# A helical minibinder against a bacterial bAvd-like domain

## The starting design

The starting design was a 90-residue minibinder with two helices, set against a largely helical face of a bacterial bAvd-like domain-containing protein. All structures and binding outcomes described here were computed, and none was measured.

Target sequence, possibly one domain of the protein: MSLDKLQVYTKTSDYMCWLFPITTAFPKAQRFVLAQRIENTVLSIIECIIESNASRQKVPLIRQALTKLEVLQVLMRFAKDQRFVSLKQYEISSQRLAEIGRLLGGWMRQARQHESRSNPHAQSKPLGGQFGNPG

Starting binder: VFDEYQIMAMIPILIFNAMQVARRIKILEDEREELEEGEEEDEEEEYGEDREDEEEELEREIEAAEEYLRELEEQIARLKRLLREAEEEA

Predicted complex (target, then binder):
């Protein structure tokens, strides 16, 4: 396992542990809807990371993790707007998620270079225009 | 022998389970608070025995869930230690 892959797993797992008491403290009614959605999204990101590490075709899985990370950022903003999460908690969350995003972006660039060497024809088809930001 | 990837896959699943157990504890604690509020509203209708049984059962459920949560937290800590030791050997 490369150092970058281990770092992104560790940072995402640590984020989940950090998030634990925060979503548990959500108000009763919203705990079932927003808290569960946030928790499931984080778990889905970690699952993408683990599956990508075991796959030879890593780019689609890393892209899924990045997409879910964007959803998670939106969900955490909603939680802050509803005051389920404090401004300070939201700022910490944004910093941690930005770091995870940079690690995923670096991993995707590395995976694209490896896949381009293995399949030269793939170099003429850039992957999705909707992800033009290398992170 | 657990390999590093098996440990990595287990940790987030256990954390997710712990989140669900913690949510159950909050629900049970809210029910306990509602029972206490009912007593303050002067609902002393002759059935004190039934209310006392409900309170005892609720307390047992909270204690059982808290013990299970502690067990999950211990398992998570053990797996994190194993993962750290595996990384140090590499």
């Amino acid at each position: 396992m490369s150092l970058d892959k281990l770092q992104v797993y560790t940072k995402t797992s640590d984020y989940m542990c950090w998030l634990f008491p925060i979503t548990t403290a959500f108000p009763k009614a919203q705990r079932f809807v927003l808290a569960q959605r946030i928790e499931n999204t984080v778990l889905s990101i970690i699952e993408c990371i683990i599956e990508s590490n075991a796959s030879r075709q890593k780019v689609p899985l890393i892209r899924q993790a990045l997409t879910k990370l964007e959803v998670l950022q939106v969900l955490m903003r909603f939680a802050k707007d509803q005051r389920f999460v404090s401004l300070k908690q939201y700022e910490i969350s944004s910093q941690r998620l930005a770091e995870i995003g940079r690690l995923l972006g670096g991993w995707m660039r590395q995976a694209r270079q490896h896949e381009s060497r293995s399949n030269p024809h793939a170099q003429s088809k850039p992957l999705g225009g909707q992800f033009g930001n290398p992170g | 022998v657990f390999d590093e990837y098996q440990i990595m896959a287990m940790i987030p699943i256990l954390i997710f389970n712990a989140m669900q157990v913690a949510r159950r504890i909050k629900i049970l604690e809210d029910e306990r608070e509602e029972l206490e509020e009912g007593e303050e509203e002067d609902e002393e209708e002759e059935y004190g025995e039934d209310r006392e049984d409900e309170e005892e059962e609720l307390e047992r459920e909270i204690e059982a869930a808290e013990e299970y949560l502690r067990e999950l937290e211990e398992q998570i800590a053990r797996l994190k230690r194993l993962l750290r030791e595996a990384e140090e050997e590499a």

The binder's first helix supplied most of the interface. Near its beginning, Tyr5 hydrogen-bonded to target Asn53, while Met8 and Pro12 lay against target Tyr9. In the middle, Ile15, Phe16, Ala18, Met19 and Ala22 covered a hydrophobic patch that included target Met16, Cys17, Phe20 and Leu43. Farther along, Arg23 and Asp30 formed salt bridges with target Glu39 and Arg31, respectively. From the second helix, Glu87 rested on target Leu6.

Each variant was built from and compared with the template, meaning the best design up to that point. All mutations were in the binder.

## The ends of the interface and the first helix

With K26A+D30E+E87L, computed binding went down. The variant could not be placed reliably, so its new contacts were unknown. Binder Lys26 had leaned on target Thr24 and binder Asp30 had paired with target Arg31; shortening one and lengthening the other may have disturbed that end of the interface.

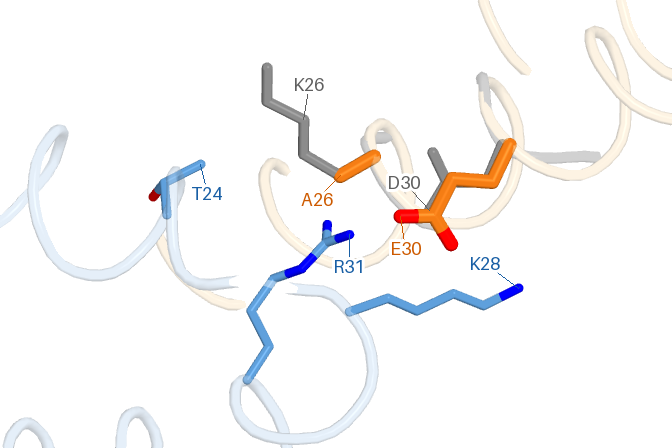
D30E and K26A overlaid on the earlier design's pose near target Thr24, Lys28 and Arg31, with old side chains gray, new ones orange and target residues blue. Throughout, dashed lines are the polar contacts of just the one model drawn; the text counts only contacts that most of the models share.

Y5Q+P12L+E87F was predicted to bind better and became the template. Gln5 kept the hydrogen bond to target Asn53 and added one to the backbone of target Ile50. Leu12 covered target Ile46 and Ile50, where proline had met Tyr9 and Ile46, and Phe87 reached beyond target Leu6 to Ser2 and Leu3. Removing a helical proline and burying more nonpolar surface could both have helped, but the contributions could not be separated.

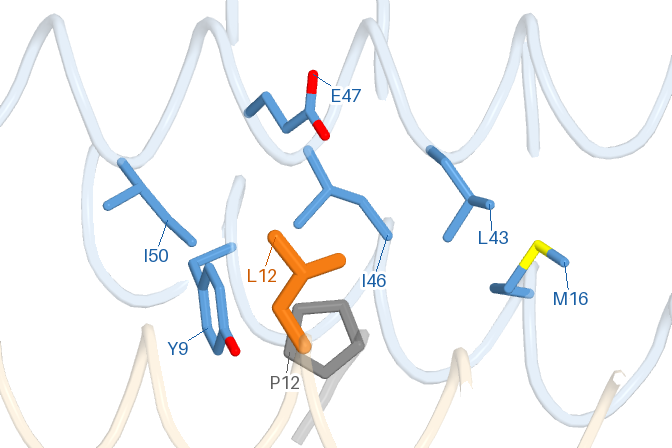
P12L among target Tyr9, Ile46 and Ile50.

Predicted binding was far weaker for M8V+L12E+R84M. No dependable pose emerged. Binder Met8 and Leu12 had together covered target Tyr9, Ile46 and Ile50, a surface probably ill suited to a shorter valine and a charged glutamate. Binder Arg84 had held no steady contact.

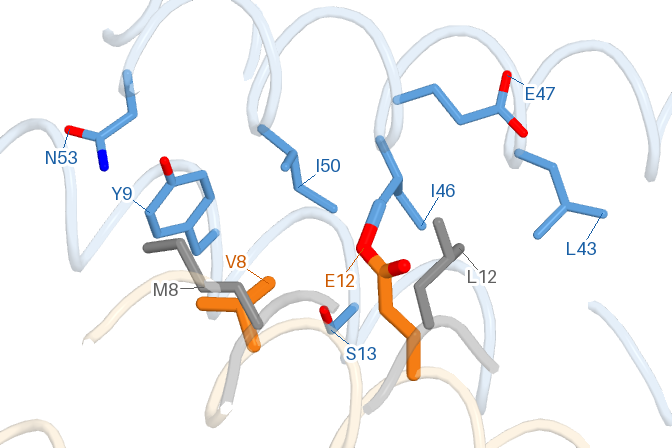
L12E and M8V near target Tyr9, Ile46, Glu47 and Ile50.

M19L alone raised computed binding and was carried forward. Leucine retained methionine's contacts with target Phe20 and Glu39 but gave up Met16 and Leu43, while binder Met8 gained target Asn53. The contacts did not readily explain the improvement, although a less flexible side chain may cost less to fix in place.

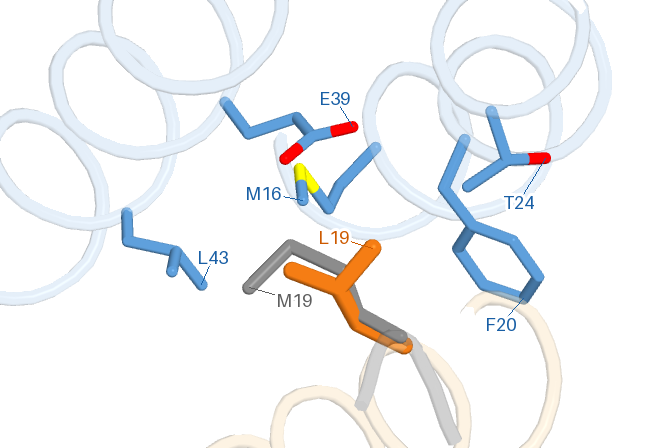
M19L beside target Met16, Phe20, Glu39 and Leu43.

## The polar contacts and the central patch

M8L+R23S+K80S sent computed binding sharply down. Its position on the target was uncertain. The serines could not reproduce the salt bridges from binder Arg23 to target Glu39 and from binder Lys80 to target Asp14. That was a plausible cause, though branching at position 8 may also have upset the fit against target Tyr9.

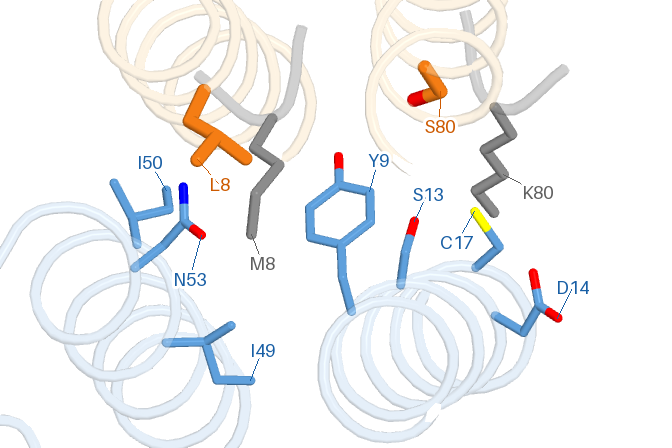
M8L and K80S with target Tyr9, Ser13, Asp14 and Ile50.

The variant A18M+A22S+F87L was predicted to bind worse. Both alanines had touched target Phe20, whereas Met18 only grazed target Cys17 and Ser22 met target Thr24. Leu87 kept target Leu6 but lost Ser2, Leu3 and Lys5. Thinner coverage at either site could have accounted for the decline.

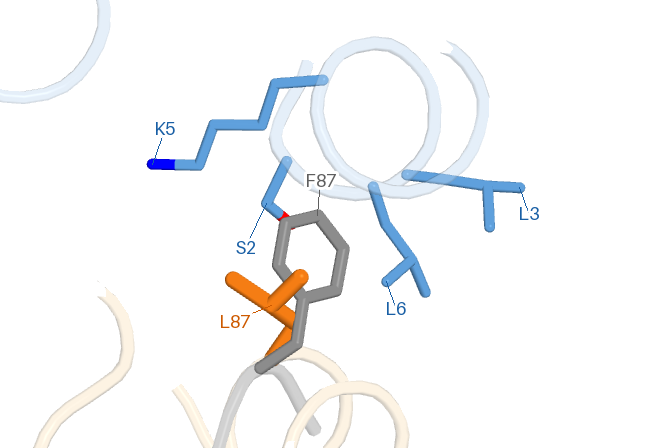
F87L against target Ser2, Leu3, Lys5 and Leu6.

L19A+K80R gave much weaker predicted binding. Arg80 preserved the salt bridge to target Asp14 and added a hydrogen bond to target Ser13. Ala19 still touched target Phe20 but no longer reached Glu39. Lost bulk at position 19 seemed the likelier cause, though neither mutation was tested alone.

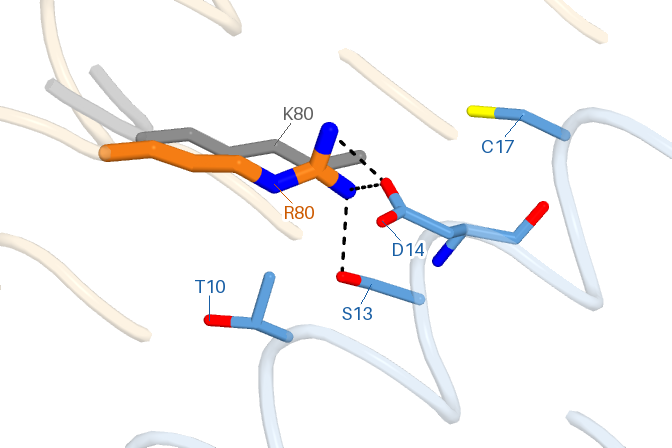
K80R near target Thr10, Ser13, Asp14 and Cys17.

After the single mutation Q5K, computed binding fell steeply. Glutamine had hydrogen-bonded to target Asn53 and the Ile50 backbone while resting against Ala54; lysine merely brushed Asn53. The site appeared to reward a neutral amide, which can both donate and accept hydrogen bonds, over a long, charged side chain.

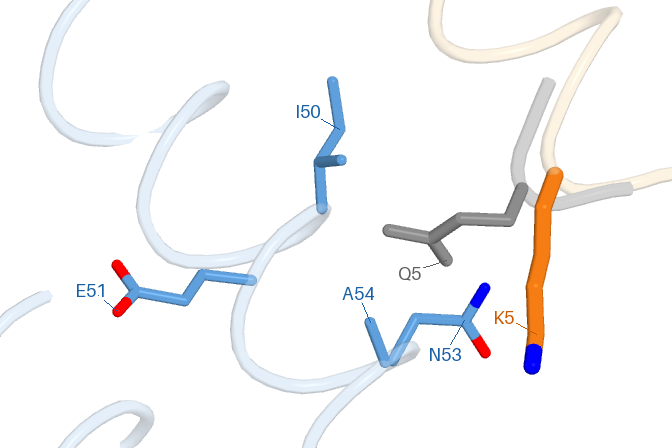
Q5K beside target Ile50, Glu51, Asn53 and Ala54.

L12E+F16M+L83P was predicted to bind far worse. Its contacts could not be assigned. Glutamate again replaced the leucine covering target Ile46 and Ile50, and proline risked distorting the second helix where Leu83 had met target Leu6 and Tyr9. Binder Phe16, by then only marginally touching target Leu43, had less to lose.

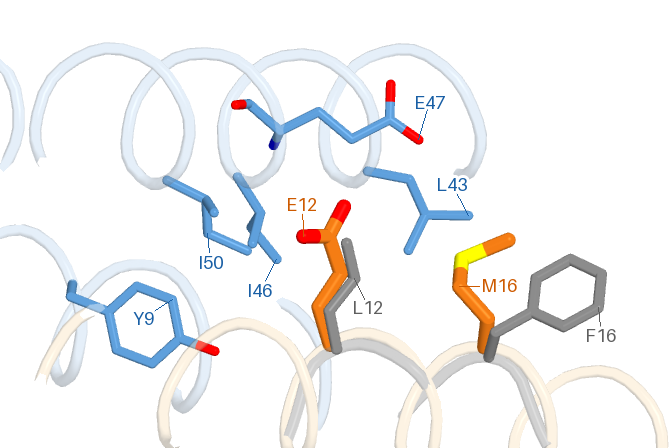
L12E and F16M overlaid on the earlier design's pose near target Leu43, Ile46 and Ile50.

## Around target Phe20 and Thr24

Computed binding went up with A22L+K26Q, which became the template. Alanine had touched only target Phe20, while Leu22 spanned Phe20, Pro21 and Thr24. Gln26 stayed against target Arg31 without the positive charge that lysine had placed beside it. Fuller packing, relief of repulsion or both may have been responsible.

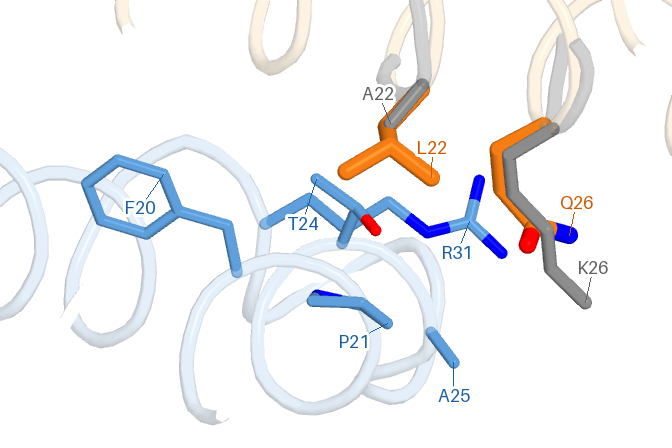
K26Q and A22L along target Phe20, Pro21, Thr24 and Arg31.

For Q5Y+I15W+R23D, predicted binding was much weaker. No trustworthy arrangement was found, and each mutation carried a risk. Tyrosine displaced the hydrogen-bonding Gln5, tryptophan may have been too large for Ile15's place against target Ser13, Met16, Cys17 and Phe20, and aspartate reversed the charge facing target Glu39.

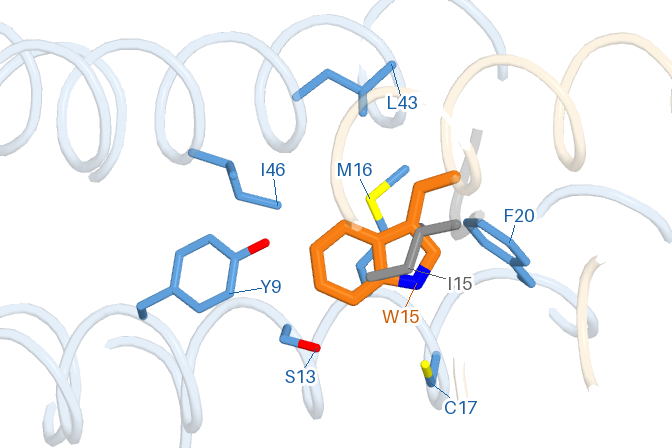
I15W among target Ser13, Met16, Cys17 and Phe20.

I15E+L19F lowered computed binding greatly. The complex was too uncertain to show new contacts. Glutamate would have brought charge into the mostly nonpolar site of binder Ile15, and a rigid ring may have fitted poorly where binder Leu19 had met target Phe20 and Glu39.

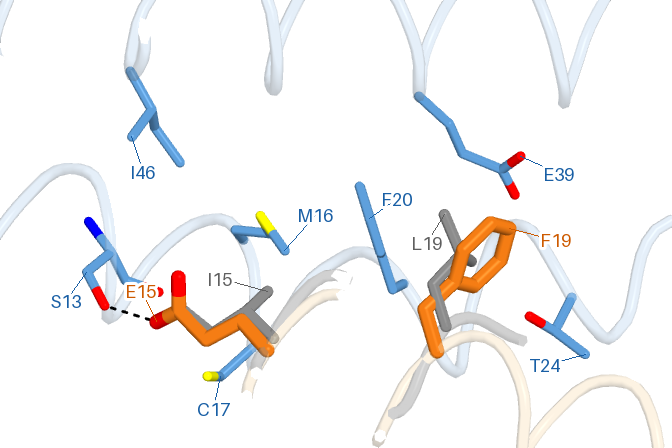
I15E and L19F near target Met16, Cys17, Phe20 and Glu39.

I7R+I15F+L22I was predicted to bind worse. Phe15 kept isoleucine's partners and added target Leu43 and Ile46, but Ile22 lost target Phe20 and Pro21, retaining only Thr24. Position 7 skimmed target Tyr9 as before. Elsewhere, binder Glu34 lost a salt bridge to target Lys28. The wider reach at position 15 either did not help or was outweighed.

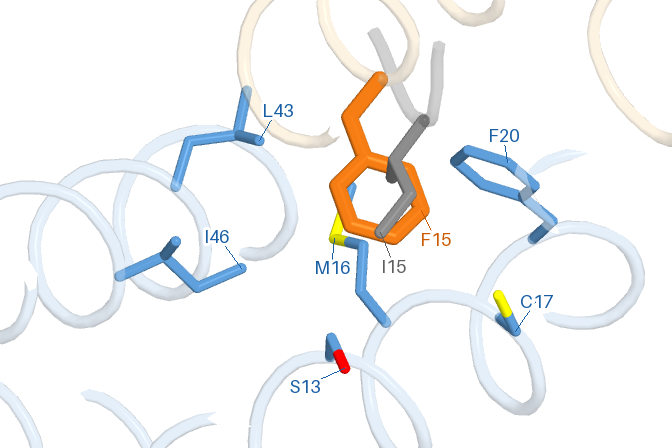
I15F with target Met16, Phe20, Leu43 and Ile46.

A large drop in computed binding followed L19K+D30Q+F87M. Lys19 gained a salt bridge to target Glu39 and a hydrogen bond to target Thr24, but binder Leu22 came away from target Phe20 and Thr24. Gln30 lost the salt bridge to target Arg31, and Met87 exchanged target Ser2 for Lys5. The new polar contacts apparently could not offset the losses.

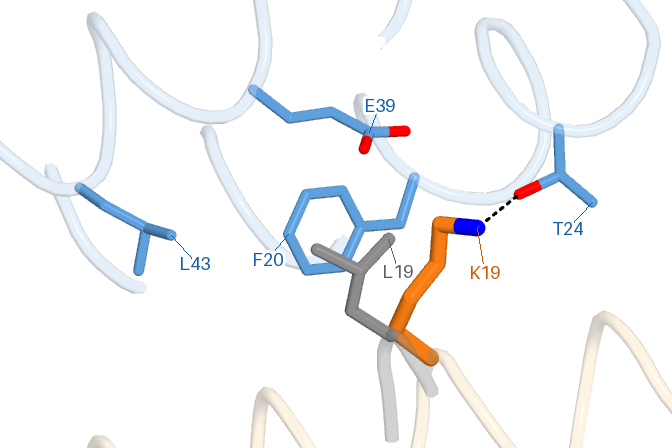
L19K beside target Phe20, Thr24, Glu39 and Leu43.

## The rim and the second helix

A9Y+Q75A weakened predicted binding. Where alanine had scarcely reached target Ile50, Tyr9 lay against it and hydrogen-bonded to target Glu51. However, binder Gln5 lost its hydrogen bonds, suggesting that the ring disturbed a more valuable neighbor. Position 75 had no persistent target contact in either form.

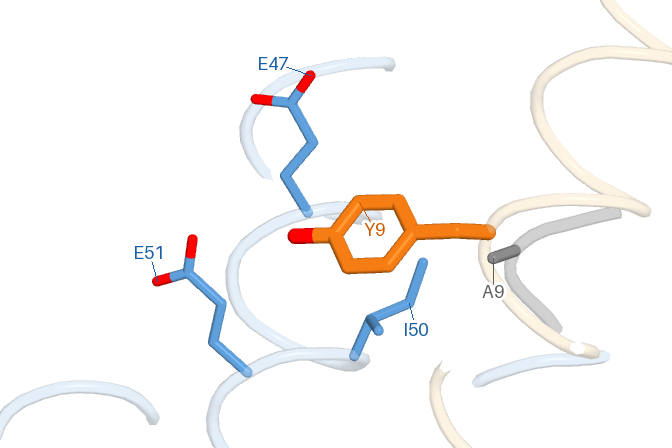
A9Y near target Glu47, Ile50 and Glu51.

Computed binding was essentially unchanged by A64V, and the template stayed as it was. Neither alanine nor valine at this second-helix position engaged the target, consistent with the neutral result.

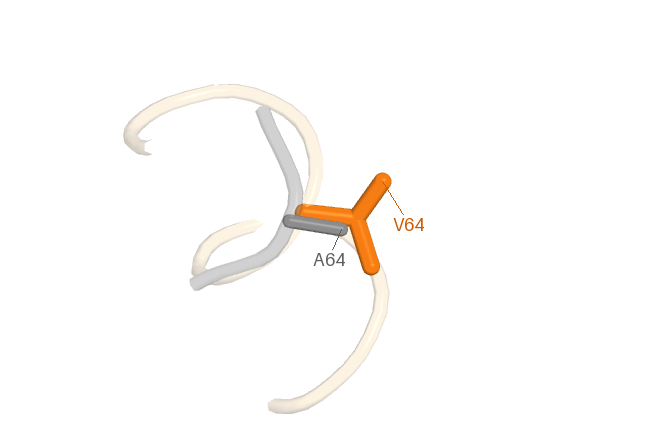
A64V, with no target residue close enough to draw.

Q26K+F87E was predicted to bind worse. Both mutations restored starting residues. Lys26 gave up glutamine's contact with target Arg31 and only brushed Thr24. Glu87 formed a salt bridge with target Lys5 in place of the ring's contacts with Ser2 and Leu6, and such an ion pair may have been worth less than the packing it replaced.

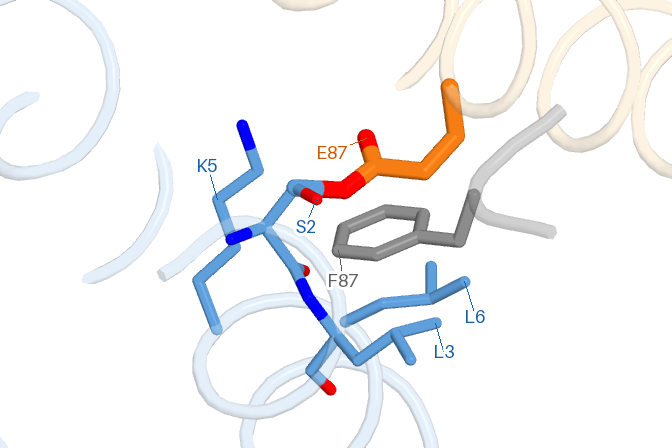
F87E beside target Ser2, Leu3, Lys5 and Leu6.

With A9E+A18M+R84I, predicted binding was stronger, and all three mutations were kept. Met18 settled against target Cys17, where alanine had made no steady contact. Glu9, like alanine, hardly reached target Ile50, and Ile84 lost arginine's faint contact with target Leu6. Met18 offered the most visible explanation, but it was never isolated and had also appeared in an earlier variant predicted to bind worse.

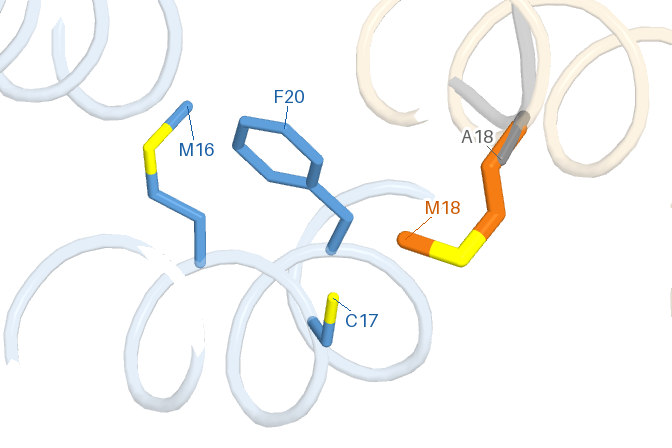
A18M near target Met16, Cys17 and Phe20.

I7L left computed binding about level and was not adopted. Isoleucine had made no lasting contact and leucine only grazed target Tyr9, so this conservative swap at the rim altered little.

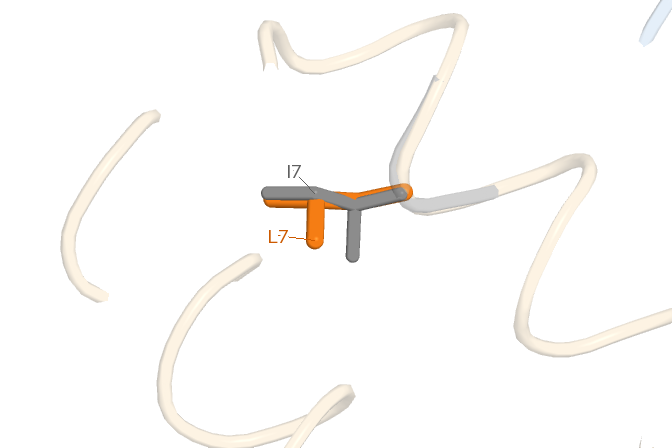
I7L, with no target residue near enough to be shown.

## The whole interface

The best design carried Y5Q+A9E+P12L+A18M+M19L+A22L+K26Q+R84I+E87F. It was predicted to bind far better than the start, and its interface was modelled with confidence.

Final binder: VFDEQQIMEMILILIFNMLQVLRRIQILEDEREELEEGEEEDEEEEYGEDREDEEEELEREIEAAEEYLRELEEQIARLKRLLIEAFEEA

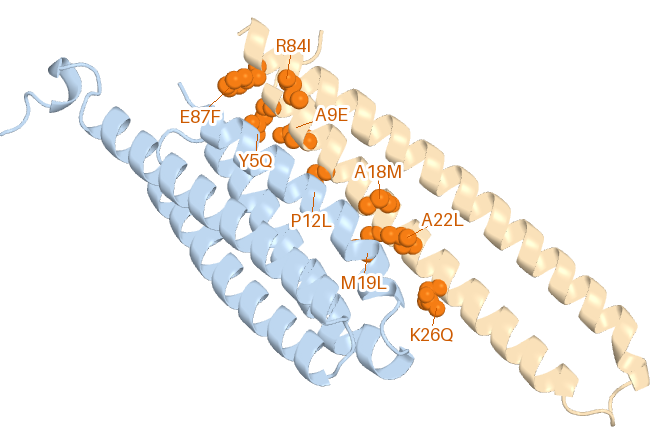
The final complex, with the target pale blue, the binder pale orange and side chains that differ from the start as orange spheres.

The predictions favored a hydrophobic stripe along the binder's first helix. Met8 and Leu12 covered target Tyr9, Ile46 and Ile50, while Ile15, Met18, Leu19 and Leu22 surrounded target Cys17 and Phe20. On the second helix, Leu83 and an aromatic Phe87 suited the region around target Leu6.

Polar partners framed that stripe: a neutral amide at binder position 5 for target Asn53 and the Ile50 backbone, positive side chains at 23 and 80 for target Glu39 and Asp14, and neutral Gln26 with acidic Asp30 beside target Arg31. Single mutations directly supported glutamine over lysine at 5 and leucine over methionine at 19; the other preferences were inferred from combined changes.

The predictions argued against charge at binder positions 12, 15 and 19, aromatic bulk at 9, 15 and 19, shrinking Leu19, replacing Phe87, and proline within either helix. Above all, they favored medium-sized nonpolar side chains through the center, fitted without sacrificing the hydrogen bonds and salt bridges at its edges.